# Design review: a nanobody against Clostridium FliT

Target, the flagellar protein FliT from Clostridium (possibly a single domain of it): MELKEYLYEYKGLTLDIMERANEDGNIEYLLIEREQILNKIKASNFEQSEFEMFCNELKLVELEKEVNLVIKKEIISSKNKMEKLKKVHSASMKYSAIGYVPSRFNKQM

Starting nanobody: QVQLVESGGALVQPGGSLRLSCAASGFVSNISAMRWYRQAPGKEREWVAAIILKVDITTYEDSVKGRFTISRDDARNTVYLQMNSLKPEDTAVYYCAARTRDYDYDSPDILFKYHWGQGTQVTVSS

Predicted starting complex, target first:
């Protein structure tokens, strides 16, 4: 699999995050998919200069800055919903995050 | 230009199985992702499963993990959703959505377009 194909999909998923955040706010699965793509890139040992060249061609640095603001907004919104739910279920709440927590999502906070 | 047709929806008993199909036709150049959504009466549409075709990544919503499987037939431009151990709460209209990736031959720009089918009804009677 060529590096360019992985980065095309990474860009597509990044645009999907911006679309879904505006629609239903359900973006966690998209973050997981992006992480899986990054893991495949890392495992393939591509040259750093090739990676940087395609990131520049696809304008991924600029796009990542935009989506990080969107992701941060969604994390804040989800945290407020979680706290509201915990108040309602405080006596019976089992330990669990509500399923929001890929490592990339946490790093954006 | 791209048309998506879902099929396979039916009435089944709890514990039963169904296989949904999403066939793509028309000027399909580069479908990069296919996703299944569902909408129960009076509820918002929710994501169910996805396949990222170029990198063969599948993902599932938590409540369907282990019960639903997404798969593909590239020769027919078709994606399937195998649904096992069906529950009454799986009752919904199931929609297929596609993201196409096109690029300008004279430029490295990538264009993404989104397409939706009309849906297929799945009813799990209790």
């Amino acid at each position: 699999m060529e590096l360019k194909e992985y980065l095309y999909e990474y860009k597509g998923l990044t645009l999907d995050i911006m679309e879904r955040a505006n629609e239903d706010g359900n973006i966690e699965y998209l973050l997981i998919e992006r992480e899986q793509i990054l893991n495949k890139i890392k495992a393939s040992n591509f040259e750093q200069s090739e990676f940087e060249m395609f990131c520049n061609e696809l304008k991924l640095v600029e796009l990542e800055k935009e989506v990080n603001l969107v992701i941060k907004k969604e994390i804040i919104s989800s945290k407020n919903k979680m706290e509201k739910l915990k108040k309602v279920h405080s006596a019976s709440m089992k330990y669990s995050a509500i399923g929001y927590v890929p490592s990339r999502f946490n790093k954006q906070m | 230009q791209v048309q998506l047709v879902e099929s396979g929806g039916a009435l089944v008993q709890p514990g039963g199985s169904l296989r949904l199909s999403c066939a793509a036709s028309g000027f399909v150049s580069n479908i990069s992702a296919m996703r299944w959504y569902r909408q129960a009466p009076g509820k918002e549409r929710e994501w169910v499963a996805a396949i990222i075709l170029k990198v063969d990544i599948t993902t599932y919503e938590d409540s369907v993990k282990g019960r639903f499987t997404i798969s593909r037939d590239d020769a027919r431009n078709t994606v399937y959703l195998q649904m096992n151990s069906l529950k009454p709460e799986d009752t919904a209209v199931y929609y297929c959505a596609a993201r196409t990736r096109d690029y300008d031959y004279d430029s490295p720009d990538i264009l993404f377009k989104y397409h939706w089918g009309q849906g297929t009804q799945v009813t799990v009677s209790s």

The site is a largely helical face where the target's acidic E5, E9, D16 and E33 lie among Y6, Y8, L15, Y29 and I37. Numbering runs sequentially along each chain and follows no antibody scheme. Every structure and effect here comes from comparing computed models of the interface, with nothing measured. Each variant is built on the best design so far, called the parent.

## 1. K54Y, V55I, I57Q, F112Q

Predicted affinity for the variant with K54Y, V55I, I57Q and F112Q falls sharply. In the parent's CDR2, K54 lies against target E9, V55 against target Y6, and I57 against target Q36, I37 and K40. In CDR3, F112 covers target G12 and L15. The variant has no reliable placement. Turning hydrophobic side chains into glutamines may cost packing, but no mutation can be singled out.

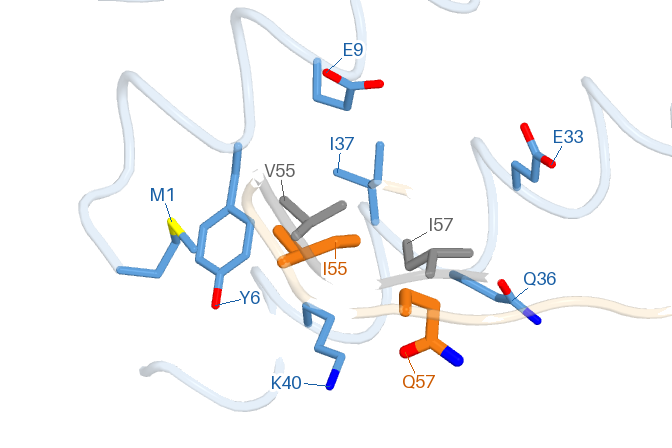
V55I and I57Q, with old side chains gray and new ones orange, near target Y6, Q36, I37 and K40 in blue. Each close-up shows one of several predicted models, with close polar atoms joined by dashes; a bond that most other predictions lack is treated as absent in the text.

## 2. V55I, R101W

In the model, V55I with R101W seems to hurt binding badly, leaving the pose uncertain. The parent's R101, in CDR3, forms salt bridges with target E5 and E9 and rests on target Y8. Tryptophan cannot supply that charge, which makes it a likelier cause than the extra carbon at binder position 55.

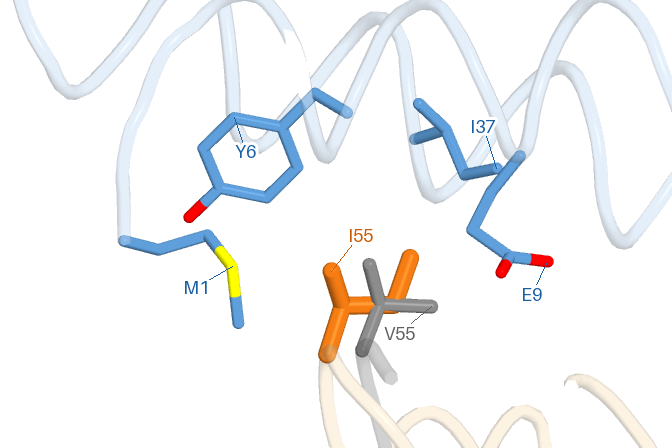
V55I beside target M1, Y6, E9 and I37.

## 3. S32Y, R35Y

If S32Y and R35Y are engineered into CDR1, the target is expected to find the nanobody a much looser partner. Binder S32 only grazes target E9, but R35 pairs with target D16 and E33 and leans on target Y29. No dependable complex emerges, plausibly because a neutral ring replaces the positive charge between those acids.

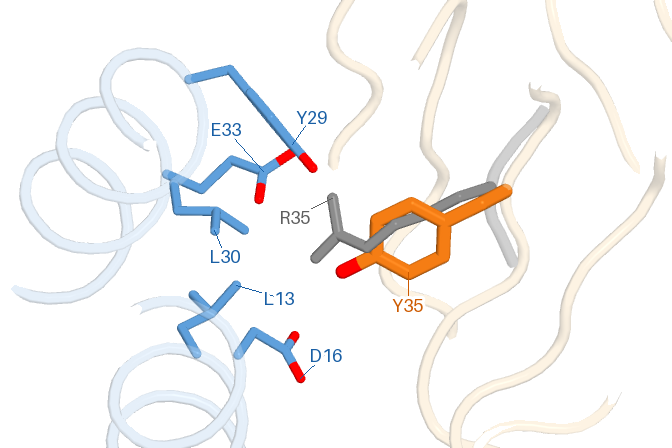
R35Y laid onto the parent's pose, with target D16, Y29 and E33.

## 4. S32D, V55T, Y103S, P108Y

Predicted affinity drops steeply with S32D, V55T, Y103S and P108Y. Neither Y103 nor P108 of CDR3 steadily contacts the target in the parent. S32D would put a negative charge near target E9, and V55T a hydroxyl where valine meets target Y6. Either could be costly, though the variant's pose is too uncertain to tell.

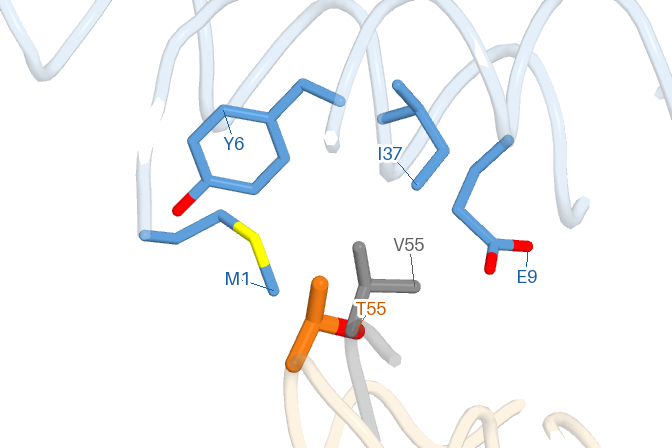
V55T near target M1, Y6, E9 and I37.

## 5. S32K, P108D, I110V

Together, S32K, P108D and I110V appear to weaken modelled binding. Binder K32 still only brushes target E9, and D108 makes glancing contact with target K59, so neither new charge earns a salt bridge. Shortening I110 in CDR3 loosens its packing on target Y8, and binder R101 loses its bridge to target E9. New contacts from binder K54 and V55 to target E5 and M1, respectively, apparently do not compensate.

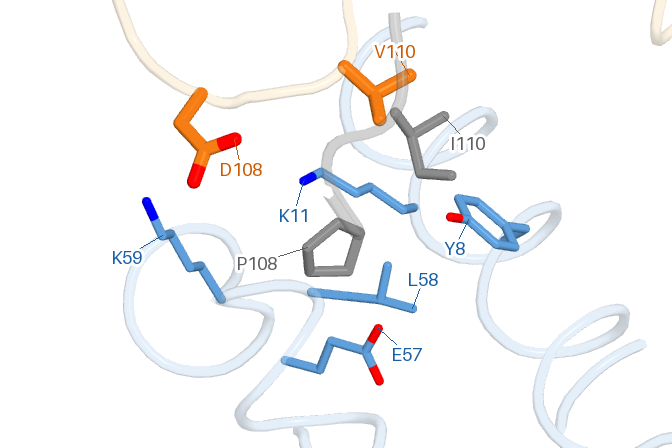
I110V and P108D with target Y8, K11 and K59.

## 6. S32R, V55M

With S32R and V55M built in, the nanobody is predicted to be a far looser partner. Arginine looks like a match for nearby target E9, and methionine keeps a hydrophobic group where valine meets target Y6, yet the model settles on no convincing arrangement. The longer side chains may fit poorly, but the contacts do not establish a cause.

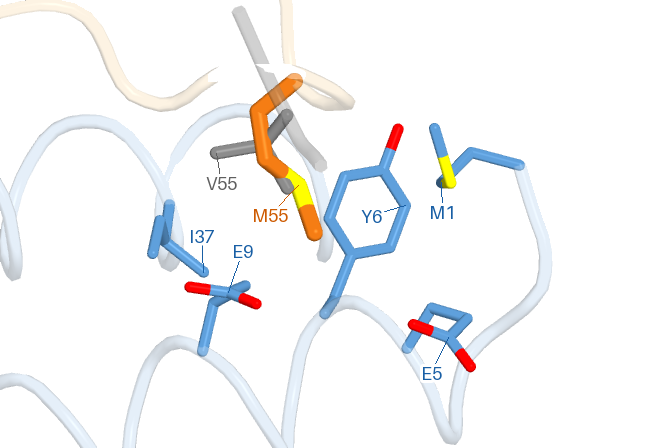
V55M among target M1, E5, Y6, E9 and I37.

## 7. R35K, I57V, T59Y

Predicted affinity for the R35K, I57V and T59Y variant goes down a long way, and its pose is unresolved. Lysine keeps the charge facing target D16 and E33 but lacks arginine's broad hydrogen-bonding head. T59Y puts a bulky ring where CDR2's threonine hydrogen bonds to target E33, while I57V trims a side chain near target I37. Disruption around target E33 is one possible explanation.

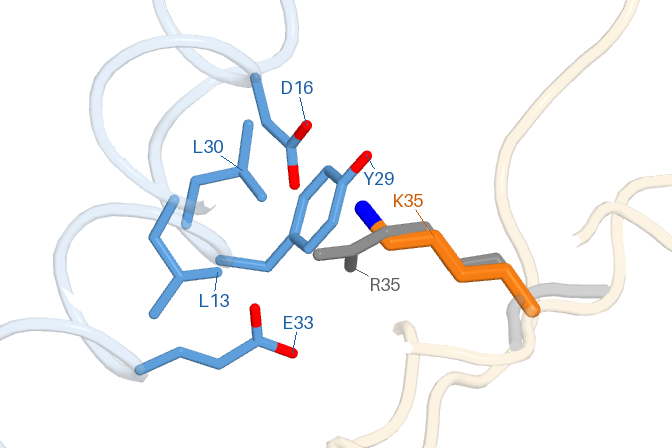
R35K overlaid on the parent's pose, near target D16, Y29 and E33.

## 8. I52H, V55I

The pairing of I52H and V55I seems to help predicted binding. In CDR2, H52 trades isoleucine's contact with target E9 for target L13 and hydrogen bonds to target E33, as binder T59 loses its own bond there. I55 extends beyond target Y6 to M1, E5, E9 and I37, suggesting that it fills this patch better than valine. That points toward its companion mutations as the trouble in variants 1 and 2. This variant becomes the parent.

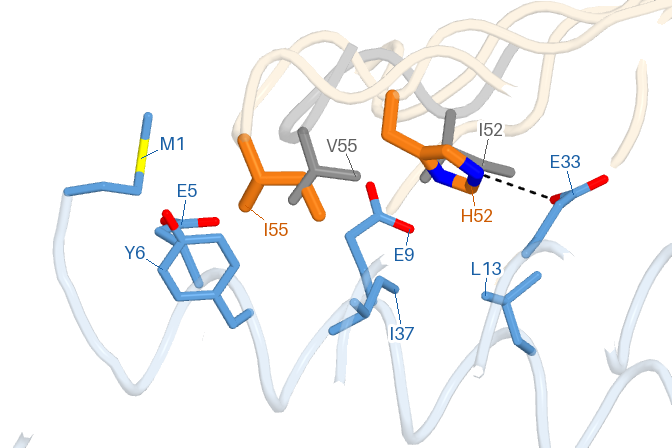
V55I and I52H with target Y6, E9, L13, E33 and I37.

## 9. R35Y, F112M

If R35Y and F112M are introduced, the target is expected to find a much looser partner. Tyrosine again removes the charge that pairs with target D16 and E33, while methionine replaces the ring over target G12 and L15. As in variant 3, no trustworthy pose results, casting suspicion on the shared R35Y.

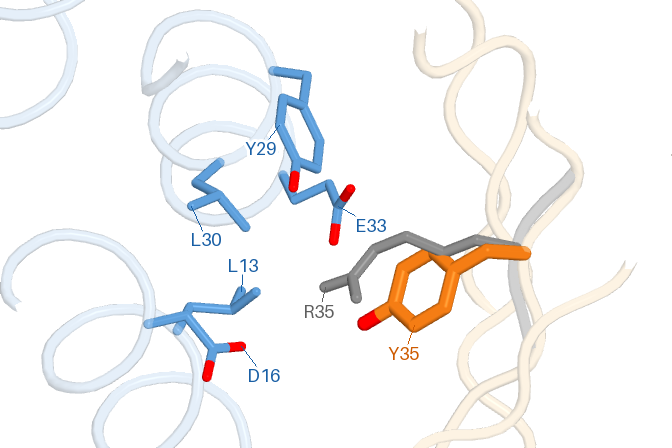
R35Y placed on the parent's pose, beside target L13, D16, Y29 and E33.

## 10. H52L, I55A, T58I, Y114R

Predicted affinity goes down with H52L, I55A, T58I and Y114R. Binder L52 keeps histidine's packing without its hydrogen bond, and position 58 makes no lasting contact. A55 gives up most of isoleucine's packing, a likely cost. In CDR3, R114 replaces a hydrogen bond to target D16 with salt bridges to target D16 and E19, but it also approaches target R20, whose like charge may offset the gain.

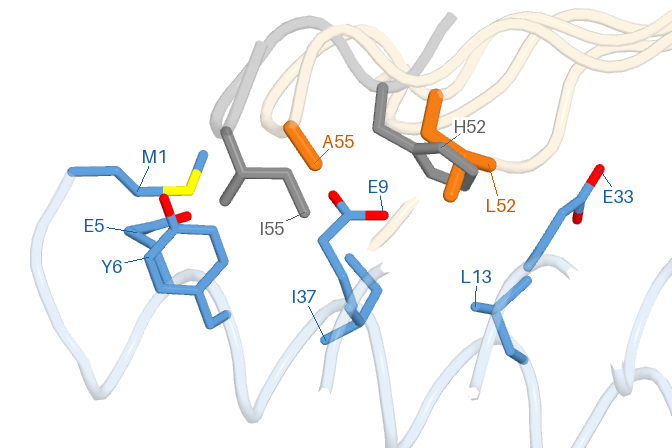
H52L and I55A near target M1, Y6, L13, E33 and I37.

## 11. I57V, Y103P, S107D, F112R

As modelled, I57V, Y103P, S107D and F112R seem to strengthen binding. Binder R112 keeps phenylalanine's contact with target L15 and adds salt bridges to target D16 and E19. Position 107, previously without a steady contact, now pairs with target K11. Binder V57 lets go of target I37, P103 stays uninvolved, and R35 loses its bridge to target D16. Better charge matching along CDR3 probably outweighs the losses. All four mutations are carried forward.

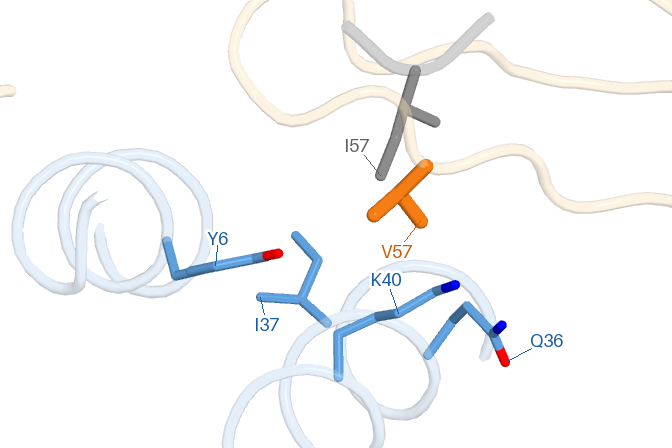
I57V with target Y6, Q36, I37 and K40.

## 12. I55A, R112F

Engineering in I55A and R112F is predicted to make a far looser partner. Of isoleucine's broad patch, A55 retains only target Y6. F112 returns to target G12 and L15 without the salt bridges to target D16 and E19. Binder R35 regains its bridge to target D16 but slips off target Y29. The result supports I55 and R112 without separating their contributions.

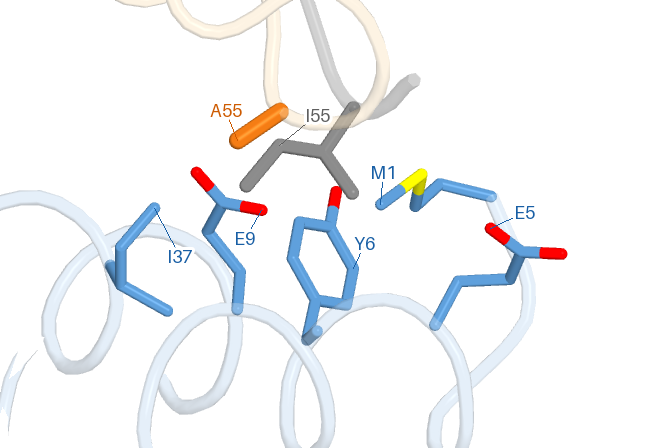
I55A beside target M1, E5, Y6, E9 and I37.

## 13. S32Y, R99S, R112T

Predicted affinity for the S32Y, R99S and R112T variant declines. The parent's R99, in CDR3, bridges to target E9 and D16, whereas serine makes no stable contact. Binder T112 and Y32 each hydrogen bond to target D16, but R112's salt bridges are gone and the pose moves. Neutral hydrogen bonds appear to replace the lost charges only in part.

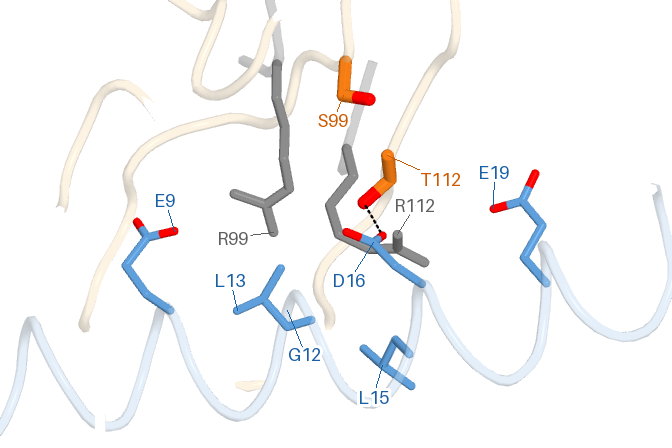
R112T and R99S with target E9, L15, D16 and E19.

## 14. H52L, D104V, D109Y

Taken together, H52L, D104V and D109Y seem to improve computed binding. In CDR3, D109 pairs with target K11 and touches target L15; Y109 instead lies across target Y8, E9 and G12 and hydrogen bonds to E9. Glycine's lack of a side chain may leave room for the ring, while binder D107 still pairs with target K11. L52 exchanges histidine's hydrogen bonds for packing on target E9, E33 and I37, and V104 has no steady contact. Added packing is a plausible source of the gain, and all three mutations enter the parent.

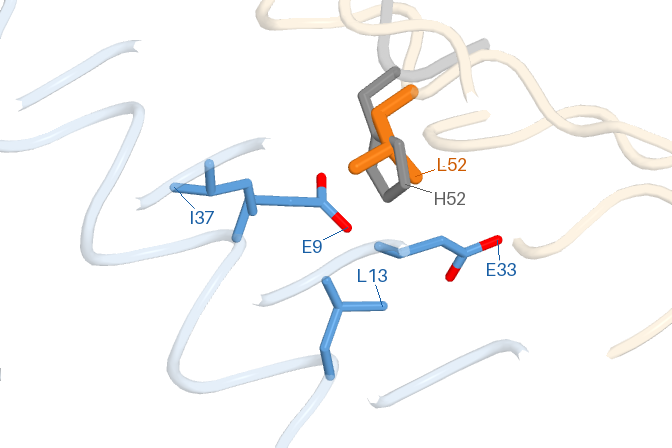
H52L among target E9, L13, E33 and I37.

## 15. T59K, R99H

If T59K and R99H are added, the nanobody is expected to become a much looser partner. The parent's T59 sits against target I32, E33 and Q36, where lysine may be too long despite its complementary charge. Histidine, shorter than arginine and mostly neutral, is unlikely to preserve R99's bridges to target E9 and D16. With no reliable pose, both explanations remain tentative.

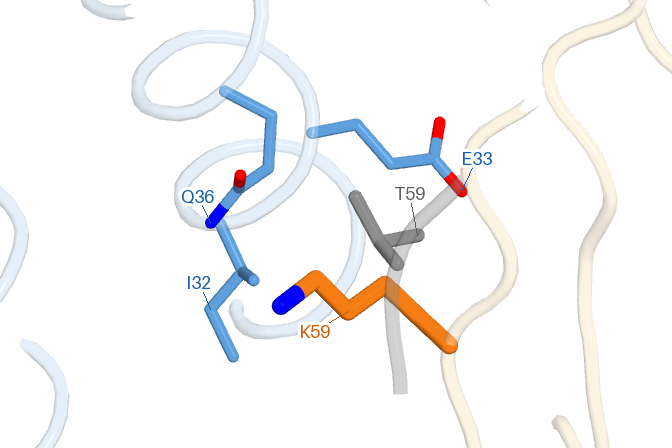
T59K beside target I32, E33 and Q36.

## 16. I55M, Y109F, R112Q, Y114W

Predicted affinity falls heavily with I55M, Y109F, R112Q and Y114W. Binder M55 misses target E5 and I37. F109 lacks the hydroxyl that bonds to target E9 and merely skims target L15, suggesting that this bond helps seat the ring. Binder Q112 and W114 both hydrogen bond to target D16, but R112's salt bridges disappear. Several losses probably add up.

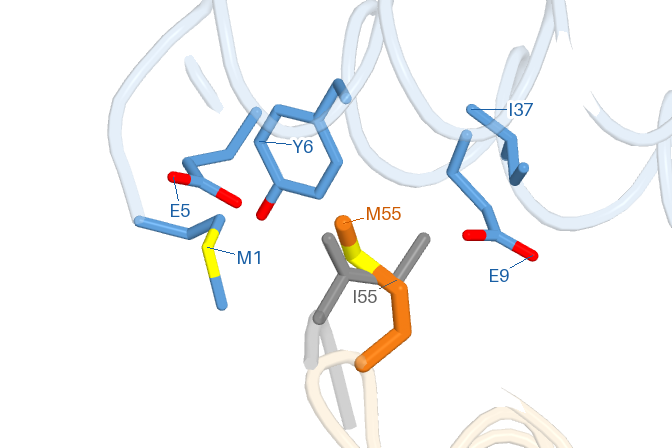
I55M with target M1, E5, Y6, E9 and I37.

## 17. I55L, R99Y

The combination of I55L and R99Y seems to hurt predicted binding severely. L55 keeps isoleucine's contacts except target E5. Y99 hydrogen bonds to target D16 but forfeits the salt bridges to target E9 and D16. The nanobody shifts, and its R101 loses the bridge to target E5. The missing charge at position 99 is the likelier cause, though it is not isolated.

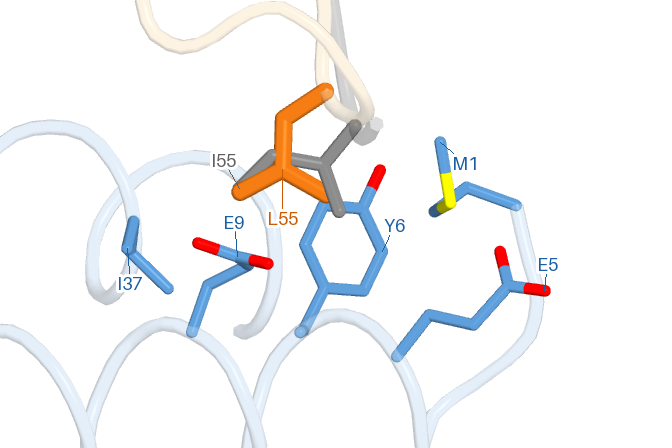
I55L near target M1, E5, Y6, E9 and I37.

## The resulting design

Variant 14 is the best overall, with predicted binding far better than the start. Relative to the starting nanobody, it carries I52L, V55I, I57V, Y103P, D104V, S107D, D109Y and F112R.

Final sequence: QVQLVESGGALVQPGGSLRLSCAASGFVSNISAMRWYRQAPGKEREWVAAILLKIDVTTYEDSVKGRFTISRDDARNTVYLQMNSLKPEDTAVYYCAARTRDPVYDDPYILRKYHWGQGTQVTVSS

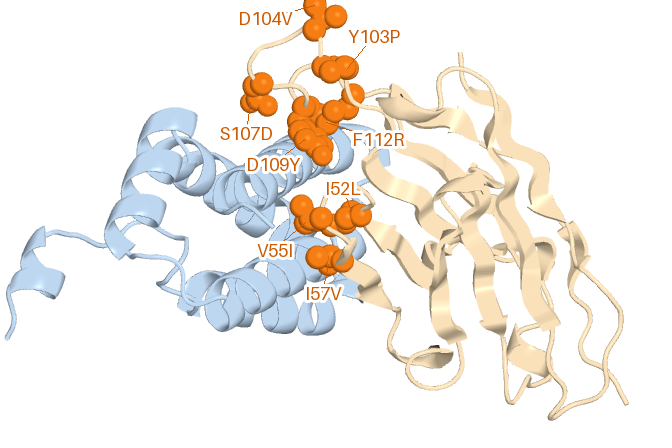
The whole final complex, with the target pale blue, the binder pale orange and the side chains that differ from the start as orange spheres.

## What this target wants

The predictions favor arginines facing the target's acids: binder R35 at target E33, R99 at E9 and D16, R101 at E5, and R112 at D16 and E19. Binder D107 supplies the opposite charge for target K11. Tyrosine suits binder position 109, covering target Y8 and G12 while bonding to E9, and binder Y114 offers a hydrogen bond to target D16.

In CDR2, they favor branched side chains: isoleucine at 55 for the patch around target Y6 and I37, leucine or histidine at 52 beside target E33, and compact V57 and T59 near target K40 and Q36. Histidine is the exception in shape, offering hydrogen bonds instead. The binder's framework W47 covers target Y29 and I32.

They disfavor variants that replace those arginines, even with lysine at binder position 35, shrink position 55 or enlarge position 59. No variant that changes binder S32 improves on its parent. Every variant combines mutations, so these preferences for individual positions remain inferences.